The binder covers a patch of the target with two characters. Part of it is acidic, with aspartate and glutamate side chains on helices. Beside that lies a cluster of aromatic rings, tyrosine, tryptophan and phenylalanine, with lysines and arginines around its edge. A good binder has to answer both: positive charge where the target is negative, and nonpolar or aromatic side chains where the rings are exposed. The target is the aerobactin siderophore biosynthesis IucA/IucC-like C-terminal domain-containing protein from Pontibacillus, and the binder is a minibinder of 66 residues. None of these binders has been made or tested; the structures and the binding effects alike are computed predictions.

Target sequence: MNLTLDEVDVLDHYFRYYHPTYHDGEQRVEEISLDAFRDVNQFKEILEQVSSFINSDSQRATASMITKRLGYYFVTGMLAPMTLYSKLPVVEVEDKKLIRLDDHKKWFPKWSNESYRSLSIPKSAREKSVKHHFTVLIETMVLPIFTTVHRVTSLPMKIMWENFATYVYWFYEQFAYEIVQKAQANTVLCDYQAIRGIEGKVFQQKQNPITQFALRKEKGKEKRLFCCLTYQLNNEHTYCKVCPLLKN

Starting binder sequence: RRRFRNLAALLRYASKMMRRFGYSDEDVERAKRIVEKDPENAFILMELLDEALFDGVLDLKPFLKR

Here is the predicted structure of the unmutated complex.
Amino acid sequence: MNLTLDEVDVLDHYFRYYHPTYHDGEQRVEEISLDAFRDVNQFKEILEQVSSFINSDSQRATASMITKRLGYYFVTGMLAPMTLYSKLPVVEVEDKKLIRLDDHKKWFPKWSNESYRSLSIPKSAREKSVKHHFTVLIETMVLPIFTTVHRVTSLPMKIMWENFATYVYWFYEQFAYEIVQKAQANTVLCDYQAIRGIEGKVFQQKQNPITQFALRKEKGKEKRLFCCLTYQLNNEHTYCKVCPLLKN
Amino acid sequence: RRRFRNLAALLRYASKMMRRFGYSDEDVERAKRIVEKDPENAFILMELLDEALFDGVLDLKPFLKR
Repeated sequence: MNLTLDEVDVLDHYFRYYHPTYHDGEQRVEEISLDAFRDVNQFKEILEQVSSFINSDSQRATASMITKRLGYYFVTGMLAPMTLYSKLPVVEVEDKKLIRLDDHKKWFPKWSNESYRSLSIPKSAREKSVKHHFTVLIETMVLPIFTTVHRVTSLPMKIMWENFATYVYWFYEQFAYEIVQKAQANTVLCDYQAIRGIEGKVFQQKQNPITQFALRKEKGKEKRLFCCLTYQLNNEHTYCKVCPLLKN
Repeated sequence: RRRFRNLAALLRYASKMMRRFGYSDEDVERAKRIVEKDPENAFILMELLDEALFDGVLDLKPFLKR
């Protein structure tokens, strides 16, 4: 069962998901197939263009920023429909695009599924379906893209996994509860626990990065283990609130 | 004209993010009134919250004057 226009409307509002008709009068200044992020030569070209657009002298910092955007889209484009609507978007990298509209202030494209195709989750098989969906997402989309970024830039895999994990935490520990009805709150928790139960070898790691990089919110402390390098992209080199380089 | 769906969820999320970045309850209430006045302000607020999420910086001073 495909995503409905009402569902895509919500995703467009909150998650930078491209709605098929809301943007008809706007100019697409950039369209990037997600497949391009798996190709060394195409990613080099993307990286050069984005670095120039944001006036960055650091390709590793630009690459880290790009993987923060992608980590966000993997959550909002692939996991949010699963948890909010019980629909599994097809995990086909060729079906995905980043679309930048005429926004000349920063590089912040929208995520697009070309087909809006999805599979419904059977009630009695939810945990298994969630684990399978996430595993295929990691193996066919996330890991190949992060590997290409590492190959081109030497950006450590650990930084990219933590970039991704940060947005998993944001959605499953905070934002999802603002959108779902009370009856769906247990679904949010159960899906999150299923994701954290996936073994590390799916990520080619000893431990599942989602569990490894968890923030300790119960103690009121929220620091990353590894710096995302975002401070290098602003003129004052200002650290974010969760930066491990801060002395708190 | 686009309508922002589920303004209540937006405002709950915004309240939590604003407090996390040191904004007062008075600032939160002002942001709520601004969003309720005009749906376009909801889209603007969401873009600013995205910047907080990505860059760790939330500057609402211009927004709170709307």

In the starting binder, the loop before helix 1 lies along the target's acidic stretch: Arg2 forms a salt bridge with the target's Asp12, and Arg5 with Asp6 and Asp9. On helix 1, Arg12 and Lys16 pair with the target's Glu178, while Tyr13 sits against Trp170, Gln174 and Phe175. On helix 3, Leu53 and Phe54 meet the target's Tyr72 and Tyr167, and Glu51 pairs with Lys106. This binder is the first parent. A mutant predicted to bind better becomes the new parent; otherwise the parent stays, and the next mutant starts from it.

The first mutant carries F4W + M46R, and it is predicted to lose affinity for the target relative to the parent. Trp4, in the loop, keeps Phe4's contacts with the target's His13 and Tyr14. On helix 3, Met46 rests against the target's Tyr14; Arg46 instead hydrogen-bonds to that residue's backbone and to Tyr72. Elsewhere, Arg5 loses contact with the target's Val10 and Tyr13 with Gln174. Putting a charged side chain in place of a nonpolar one beside a ring may be part of the cost, but the two swaps are not separated. The parent stays.

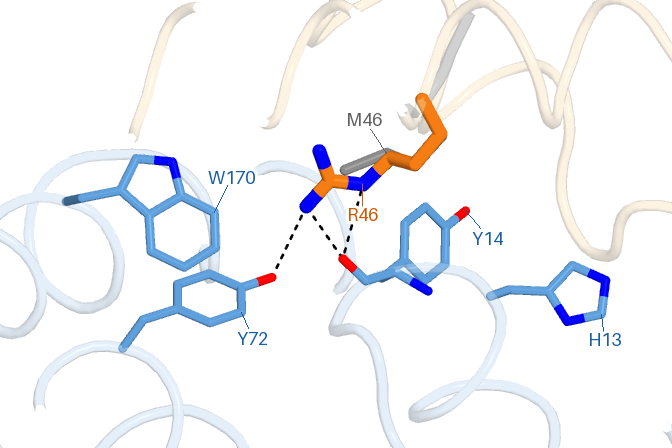
Close-up of M46R, with the old side chain in gray, the new one in orange and the target's His13, Tyr14, Tyr72 and Trp170 in blue. The close-ups each come from a single predicted structure, whose polar contacts are dashed; the description keeps to bonds found in a majority of the models.

Next come two loop swaps, R3K + R5V. Assessed for binding to the target, this mutant is predicted to bind more strongly than the parent. Arg5 gives up its salt bridges with the target's Asp6 and Asp9, yet Val5 still touches Asp9 and His13 and keeps its backbone hydrogen bonds to His13 and Tyr14. Lys3 only grazes His13, where Arg3 had a backbone hydrogen bond. The lost contacts do not explain the gain; perhaps a small nonpolar side chain is simply easier to accommodate at position 5. Both swaps are carried forward.

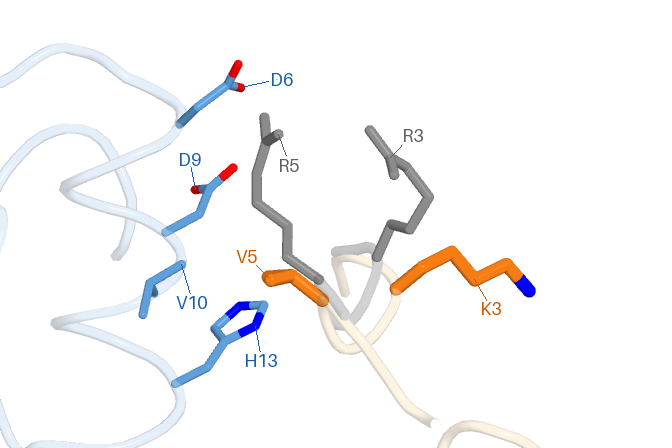
Close-up of R3K and R5V beside the target's Asp6, Asp9, Val10 and His13.

Introduced into this new parent, F4P + V5R is a large setback for predicted binding. Arg5 regains the salt bridges with the target's Asp6 and Asp9 but loses its backbone hydrogen bond to Tyr14. Pro4 hardly meets His13, whereas Phe4 lies against both His13 and Tyr14. Asn6 and Leu10 also lose their backbone hydrogen bonds to Tyr14. Restored charge pairing apparently does not make up for these losses, though the share of each swap is unknown. The parent stays.

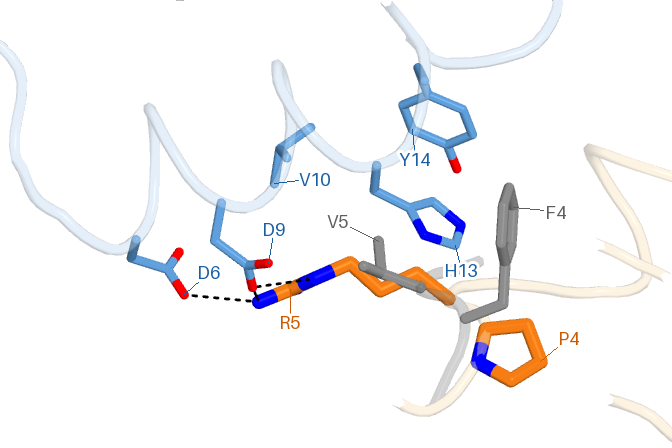
Close-up of F4P and V5R, with the target's Asp6, Asp9, Val10, His13 and Tyr14.

In the R20W + F54W + D55Y mutant, predicted affinity probably sinks below the parent's. Trp20, on helix 1, keeps the contacts with the target's Lys241 and adds Val242. On helix 3, Trp54 loses Phe54's contacts with Tyr72 and Tyr167 and turns to Met65 and Trp107. Tyr55 merely brushes Cys240, while Asp55 forms a salt bridge with Lys106. Removing a negative charge facing a lysine is a plausible cost, as is the larger ring's move away from the tyrosines. The parent stays.

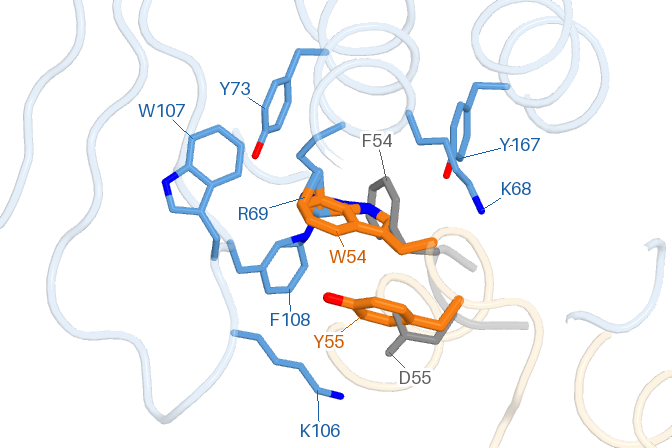
Close-up of F54W and D55Y near the target's Lys68, Arg69, Tyr73, Lys106, Trp107, Phe108 and Tyr167.

Mutant F4P + D50N follows; its predicted affinity is decreased relative to the parent. Pro4 again gives up most of the loop's contact with the target's His13 and Tyr14. Asn50, on helix 3, keeps Asp50's contact with Phe108 and adds hydrogen bonds to the backbone of Tyr14 and to Tyr72. Meanwhile Leu10 loses its backbone hydrogen bond to Tyr14, and Tyr13 its contact with Trp170. The loss of Phe4's ring may outweigh what Asn50 adds, but this mutant cannot settle that. The parent stays.

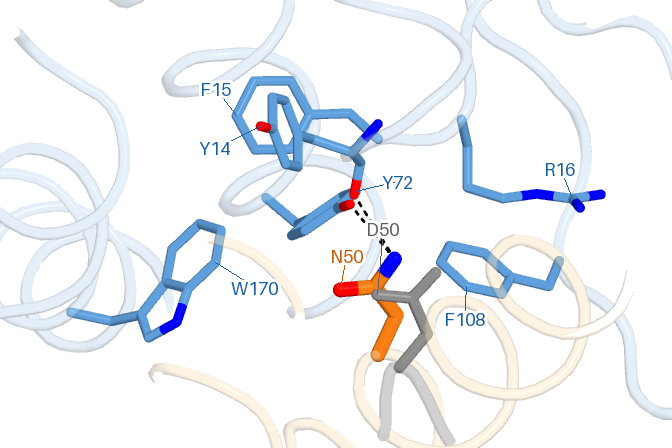
Close-up of D50N, with the target's Tyr14, Phe15, Arg16, Tyr72, Phe108 and Trp170.

The Y13K + M46L + F54Y mutant is predicted to lose a great deal of affinity for the target. In the parent, Tyr13 hydrogen-bonds to the target's Trp170 and rests against Trp170, Gln174 and Phe175. Met46 touches Tyr14, and Phe54 reaches Lys68, Arg69, Tyr72, Phe108 and Tyr167. The model finds no reliable placement for the mutant, so its new contacts cannot be read. Lysine lacks the ring that tyrosine offers this aromatic site, which may contribute; the three swaps remain unseparated. The parent stays.

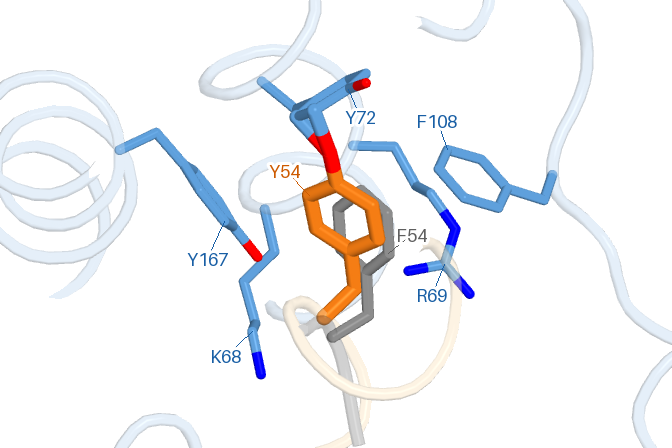
Close-up of F54Y beside the target's Lys68, Arg69, Tyr72, Phe108 and Tyr167.

Assessed for binding to the target, the R12L + E47R mutant is predicted to bind far less strongly than the parent. Arg12, on helix 1, forms a salt bridge with the target's Glu178 and hydrogen-bonds to its backbone. Glu47, on helix 3, has no lasting target contact in the parent. Here too the modelled position is unreliable. Leucine has no charge with which to answer Glu178, a likely reason for some of the loss, though E47R may also matter. The parent stays.

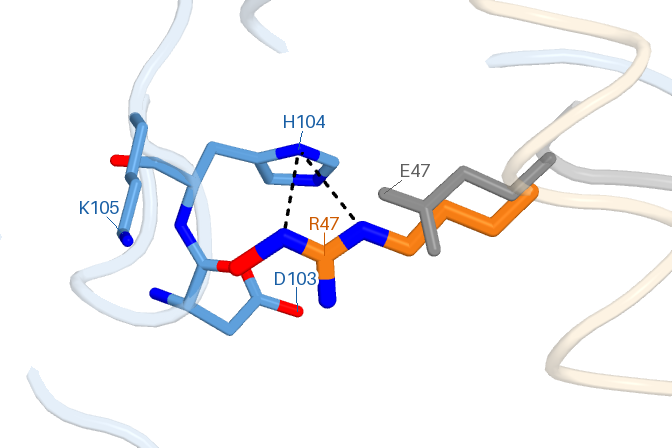
Close-up of E47R, with the target's Asp103, His104 and Lys105.

Introduced into this parent, V5Y + F43Y + F54M is a setback for predicted binding. Tyr5 keeps contact with the target's His13 and gains Val10, but loses Asp9 and both backbone hydrogen bonds. Tyr43, on helix 3, stays against His13 and adds a hydrogen bond to it. Met54 keeps nearly all of Phe54's contacts, missing only the one with Lys68. The bulkier side chain at position 5 may disturb the loop, since its backbone bonds disappear. The parent stays.

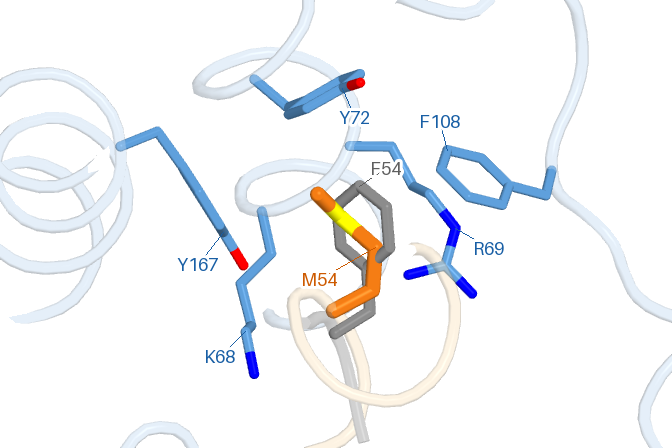
Close-up of F54M near the target's Lys68, Arg69, Tyr72, Phe108 and Tyr167.

With R1L + V5T + M17A, the mutant's predicted affinity probably sinks far below the parent's. Arg1 and Met17 make only passing contact with the target in the parent, and their replacements make none that lasts. Thr5 keeps the backbone hydrogen bonds to the target's His13 and Tyr14 and gains one to Asp9, but no longer rests against His13. These modest changes do not account for so large a loss. The parent stays.

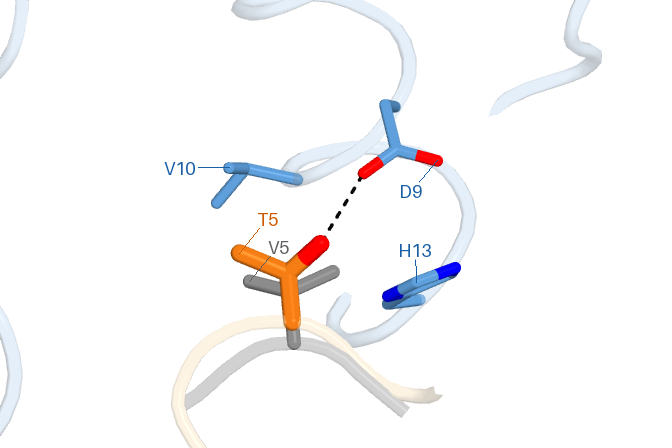
Close-up of V5T, with the target's Asp9, Val10 and His13.

Mutant V5E + E51M + D55K is next, its predicted affinity strongly decreased relative to the parent. Val5 sits near the target's Asp9, Glu51 grazes Lys106, and Asp55 forms a salt bridge with that same lysine. The mutant's modelled placement is too uncertain to show what replaces these contacts. Glu5 brings negative charge toward an aspartate, and Lys55 brings positive charge toward a lysine, so repulsion is a reasonable suspicion. The parent stays.

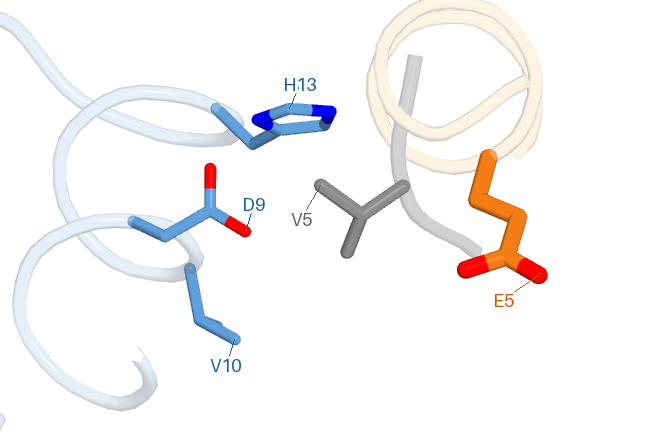
Close-up of V5E beside the target's Asp9, Val10 and His13.

The R20Y + F43I + L53K mutant is predicted to lose much of its affinity for the target. In the parent, Arg20 contacts the target's Lys241, Phe43 rests on His13, and Leu53 fits against Tyr72, Tyr167 and Trp170. No dependable pose emerges for the mutant. A charged lysine suits a ring-lined site less well than nonpolar leucine, which may explain part of the loss, but all three positions change at once. The parent stays.

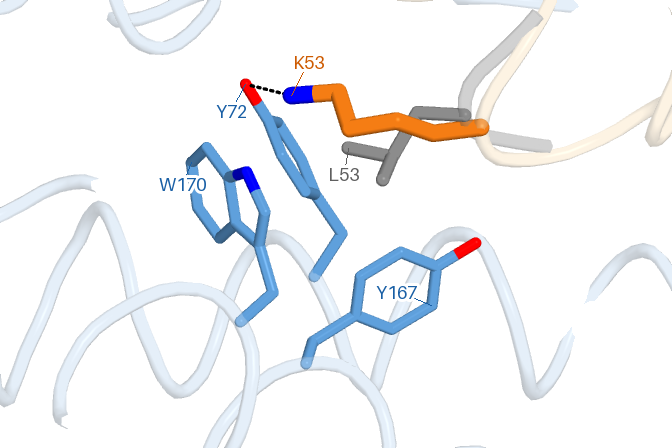
Close-up of L53K, with the target's Tyr72, Tyr167 and Trp170.

Assessed for binding to the target, the R20F + F43N + G56S mutant is predicted to bind far less strongly than the parent. Phe20 still touches the target's Lys241 but loses the backbone hydrogen bond to it. Asn43 only skims His13, and Ser56, in a loop, settles against Cys240. Val5 also loses its backbone hydrogen bonds to His13 and Tyr14. Small, polar asparagine covers His13 less well than phenylalanine, one possible contributor among three. The parent stays.

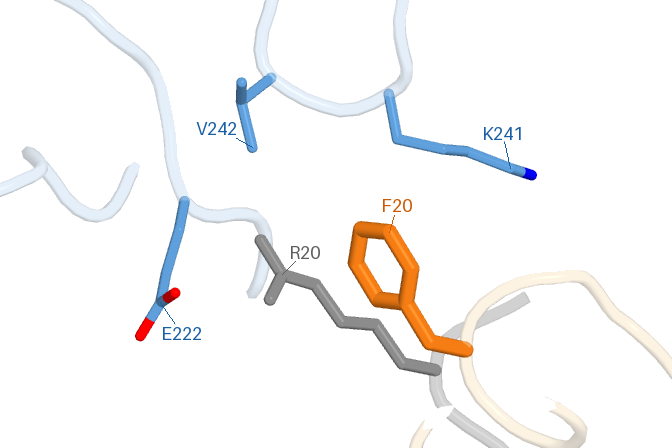
Close-up of R20F near the target's Glu222, Lys241 and Val242.

Introduced into this parent, R2L + V5M + E47P is a large setback for predicted binding. Leu2 touches the target's His13 but gives up Arg2's salt bridge with Asp12 and its contact with Tyr22. Met5 keeps only the contact with His13, without the backbone hydrogen bonds, and Phe4 shifts from His13 and Tyr14 to Asp6. Pro47 makes slight new contacts. Losing the positive charge opposite Asp12 probably hurts, though the other swaps may too. The parent stays.

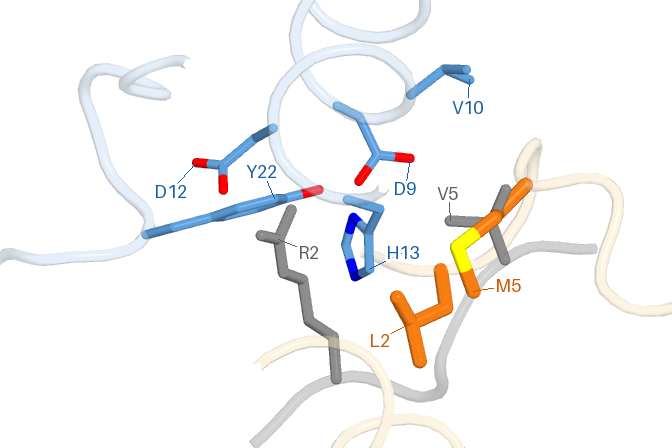
Close-up of R2L and V5M, with the target's Asp9, Val10, Asp12, His13 and Tyr22.

With F4N + F43Y + F54E, the mutant's predicted affinity probably sinks far below the parent's. Asn4 leaves the target's His13 and Tyr14 and hydrogen-bonds to Asp6 and Asp9. Tyr43 exchanges His13 for a hydrogen bond to Lys110. Glu54 gains a salt bridge with Arg69 and a hydrogen bond to Tyr167, but loses contact with Tyr72. Val5 and Asn6 lose their backbone hydrogen bonds. New polar contacts seem not to repay the loss of nonpolar cover. The parent stays.

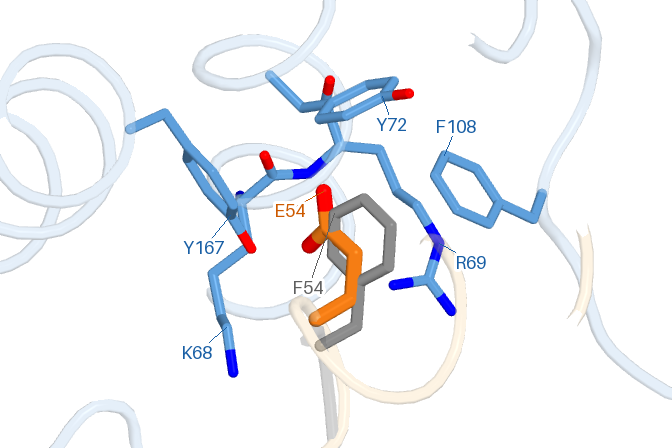
Close-up of F54E beside the target's Lys68, Arg69, Tyr72, Phe108 and Tyr167.

Mutant K3T + F43L + L53E comes next, with predicted affinity strongly decreased relative to the parent. Lys3 only brushes the target's His13, Phe43 rests on that histidine, and Leu53 lies among Tyr72, Tyr167 and Trp170. The model cannot place this mutant with confidence. Glutamate puts a charge where leucine offers a nonpolar surface to three rings, a likely but unisolated contributor. The parent stays.

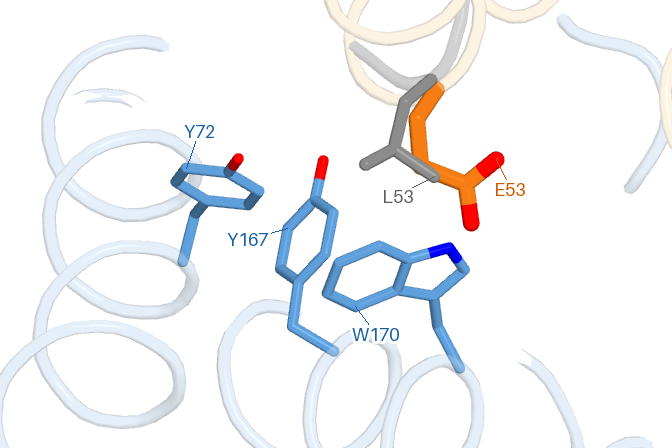
Close-up of L53E, with the target's Tyr72, Tyr167 and Trp170.

The F4P + F54L mutant is predicted to gain affinity for the target over the parent. Pro4 has no lasting target contact, and backbone hydrogen bonds from Val5, Leu10 and Arg20 are lost. Leu54 keeps its backbone hydrogen bond to Lys68 and its contacts with Arg69, Tyr72, Phe108 and Tyr167. Arg2 gains a hydrogen bond to the backbone of Asp9, and Glu47 a salt bridge with Arg16. That new charge pair may help, but the contacts do not show which swap matters. Both are carried forward.

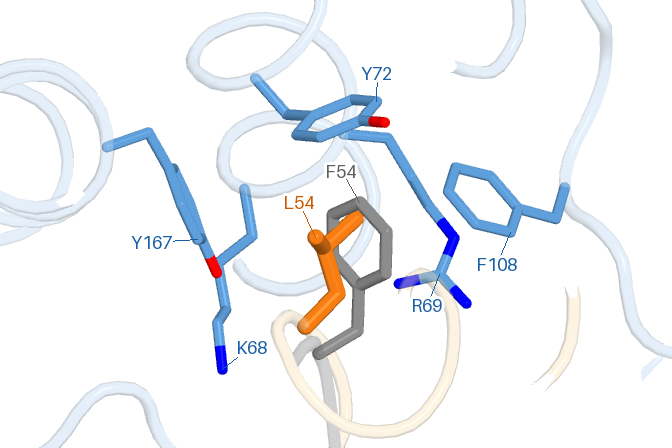
Close-up of F54L near the target's Lys68, Arg69, Tyr72, Phe108 and Tyr167.

Assessed for binding to the target, the F21W + D50F mutant is predicted to bind far less strongly than this newest parent. Trp21, on helix 1, keeps Phe21's contact with the target's Lys241. Phe50 extends Asp50's contact with Phe108 to Tyr14, Arg16 and Tyr72. However, Arg2 loses its hydrogen bond to the backbone of Asp9, and Glu47 its salt bridge with Lys105. The lost polar contacts may count, but they hardly explain the size of the drop. The parent stays.

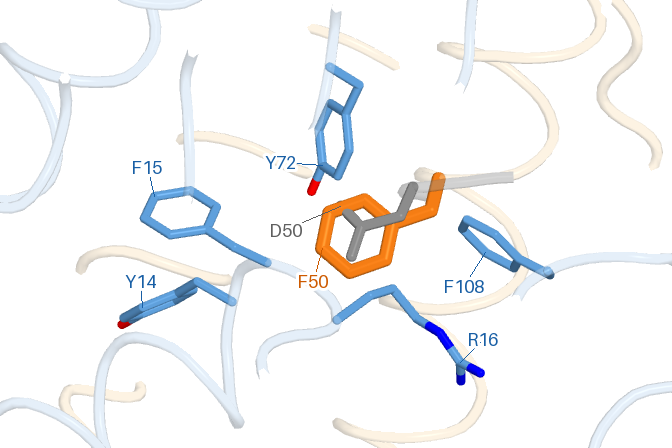
Close-up of D50F, with the target's Tyr14, Phe15, Arg16, Tyr72 and Phe108.

Introduced into the same parent, L7I + A42S + D50N is an improvement for predicted binding. Ile7, on helix 1, lightly touches the target's His13, and Ser42, on helix 3, hydrogen-bonds to it. Asn50 hydrogen-bonds to the backbone of Tyr14 and to Tyr72, while still resting on Phe108. In exchange, Arg2 loses its bonds to Asp9, and Glu47 its salt bridge with Lys105. The added polar contacts plausibly help, though no single swap can take the credit. All three are carried forward.

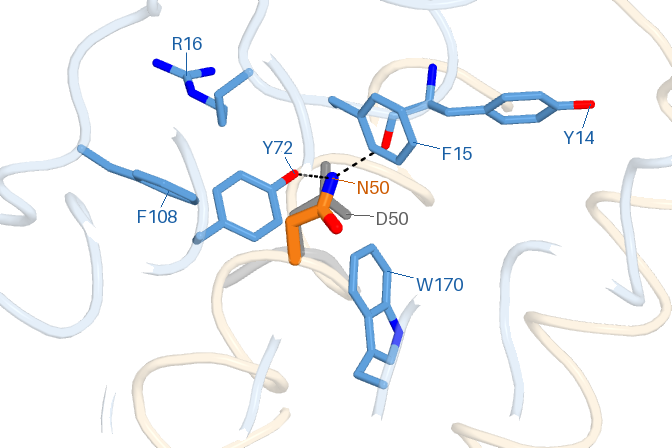
Close-up of D50N beside the target's Tyr14, Phe15, Arg16, Tyr72, Phe108 and Trp170.

This last mutant is the best of all, and it is predicted to bind far more strongly than the starting binder. It differs from the start by R3K, F4P, R5V, L7I, A42S, D50N and F54L.

Final binder sequence: RRKPVNIAALLRYASKMMRRFGYSDEDVERAKRIVEKDPENSFILMELLNEALLDGVLDLKPFLKR

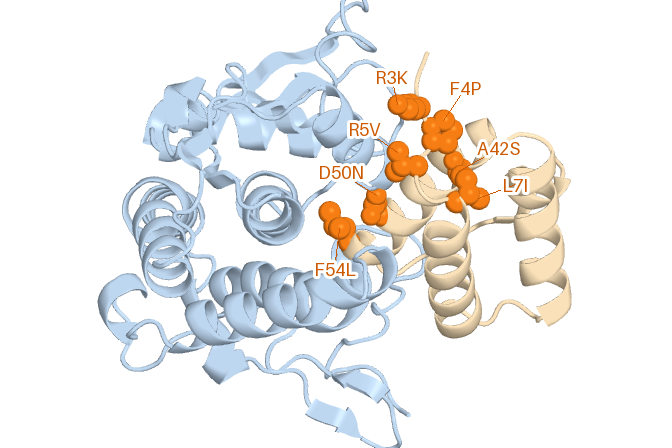
The whole final complex, with the target in pale blue, the binder in pale orange and the side chains that differ from the start shown as orange spheres.

What does this target want from a binder? Against its acidic residues, the predictions favor positive charge: Arg2 facing Asp12, and Arg12 and Lys16 facing Glu178. The mutants that lose Arg2 or Arg12 both fall far behind, though always with other swaps present. Charge is not welcome everywhere, however. At position 5, beside Asp9, valine is favored, and every mutant that replaces it with arginine, tyrosine, threonine, glutamate or methionine is predicted to be worse.

Against the rings, the predictions favor Tyr13 near Trp170 and Phe175, and nonpolar Leu53 and Leu54 near Tyr72 and Tyr167. Lysine or glutamate at position 53 is best avoided. Position 54 is less clear: leucine appears in the better mutant, but methionine makes much the same contacts in a worse one. Phe43 is the favored cover for His13, since all its replacements occur in losing mutants.

Near the target's lysines, the predictions favor keeping Asp55 negative, facing Arg69 and Lys106. Asn50 offers useful hydrogen bonds to Tyr14 and Tyr72, but its benefit seems to depend on its surroundings, as it appears in both a losing and a winning mutant. The same is true of Pro4. Because every mutant combines swaps, these are preferences to test one at a time, not settled rules.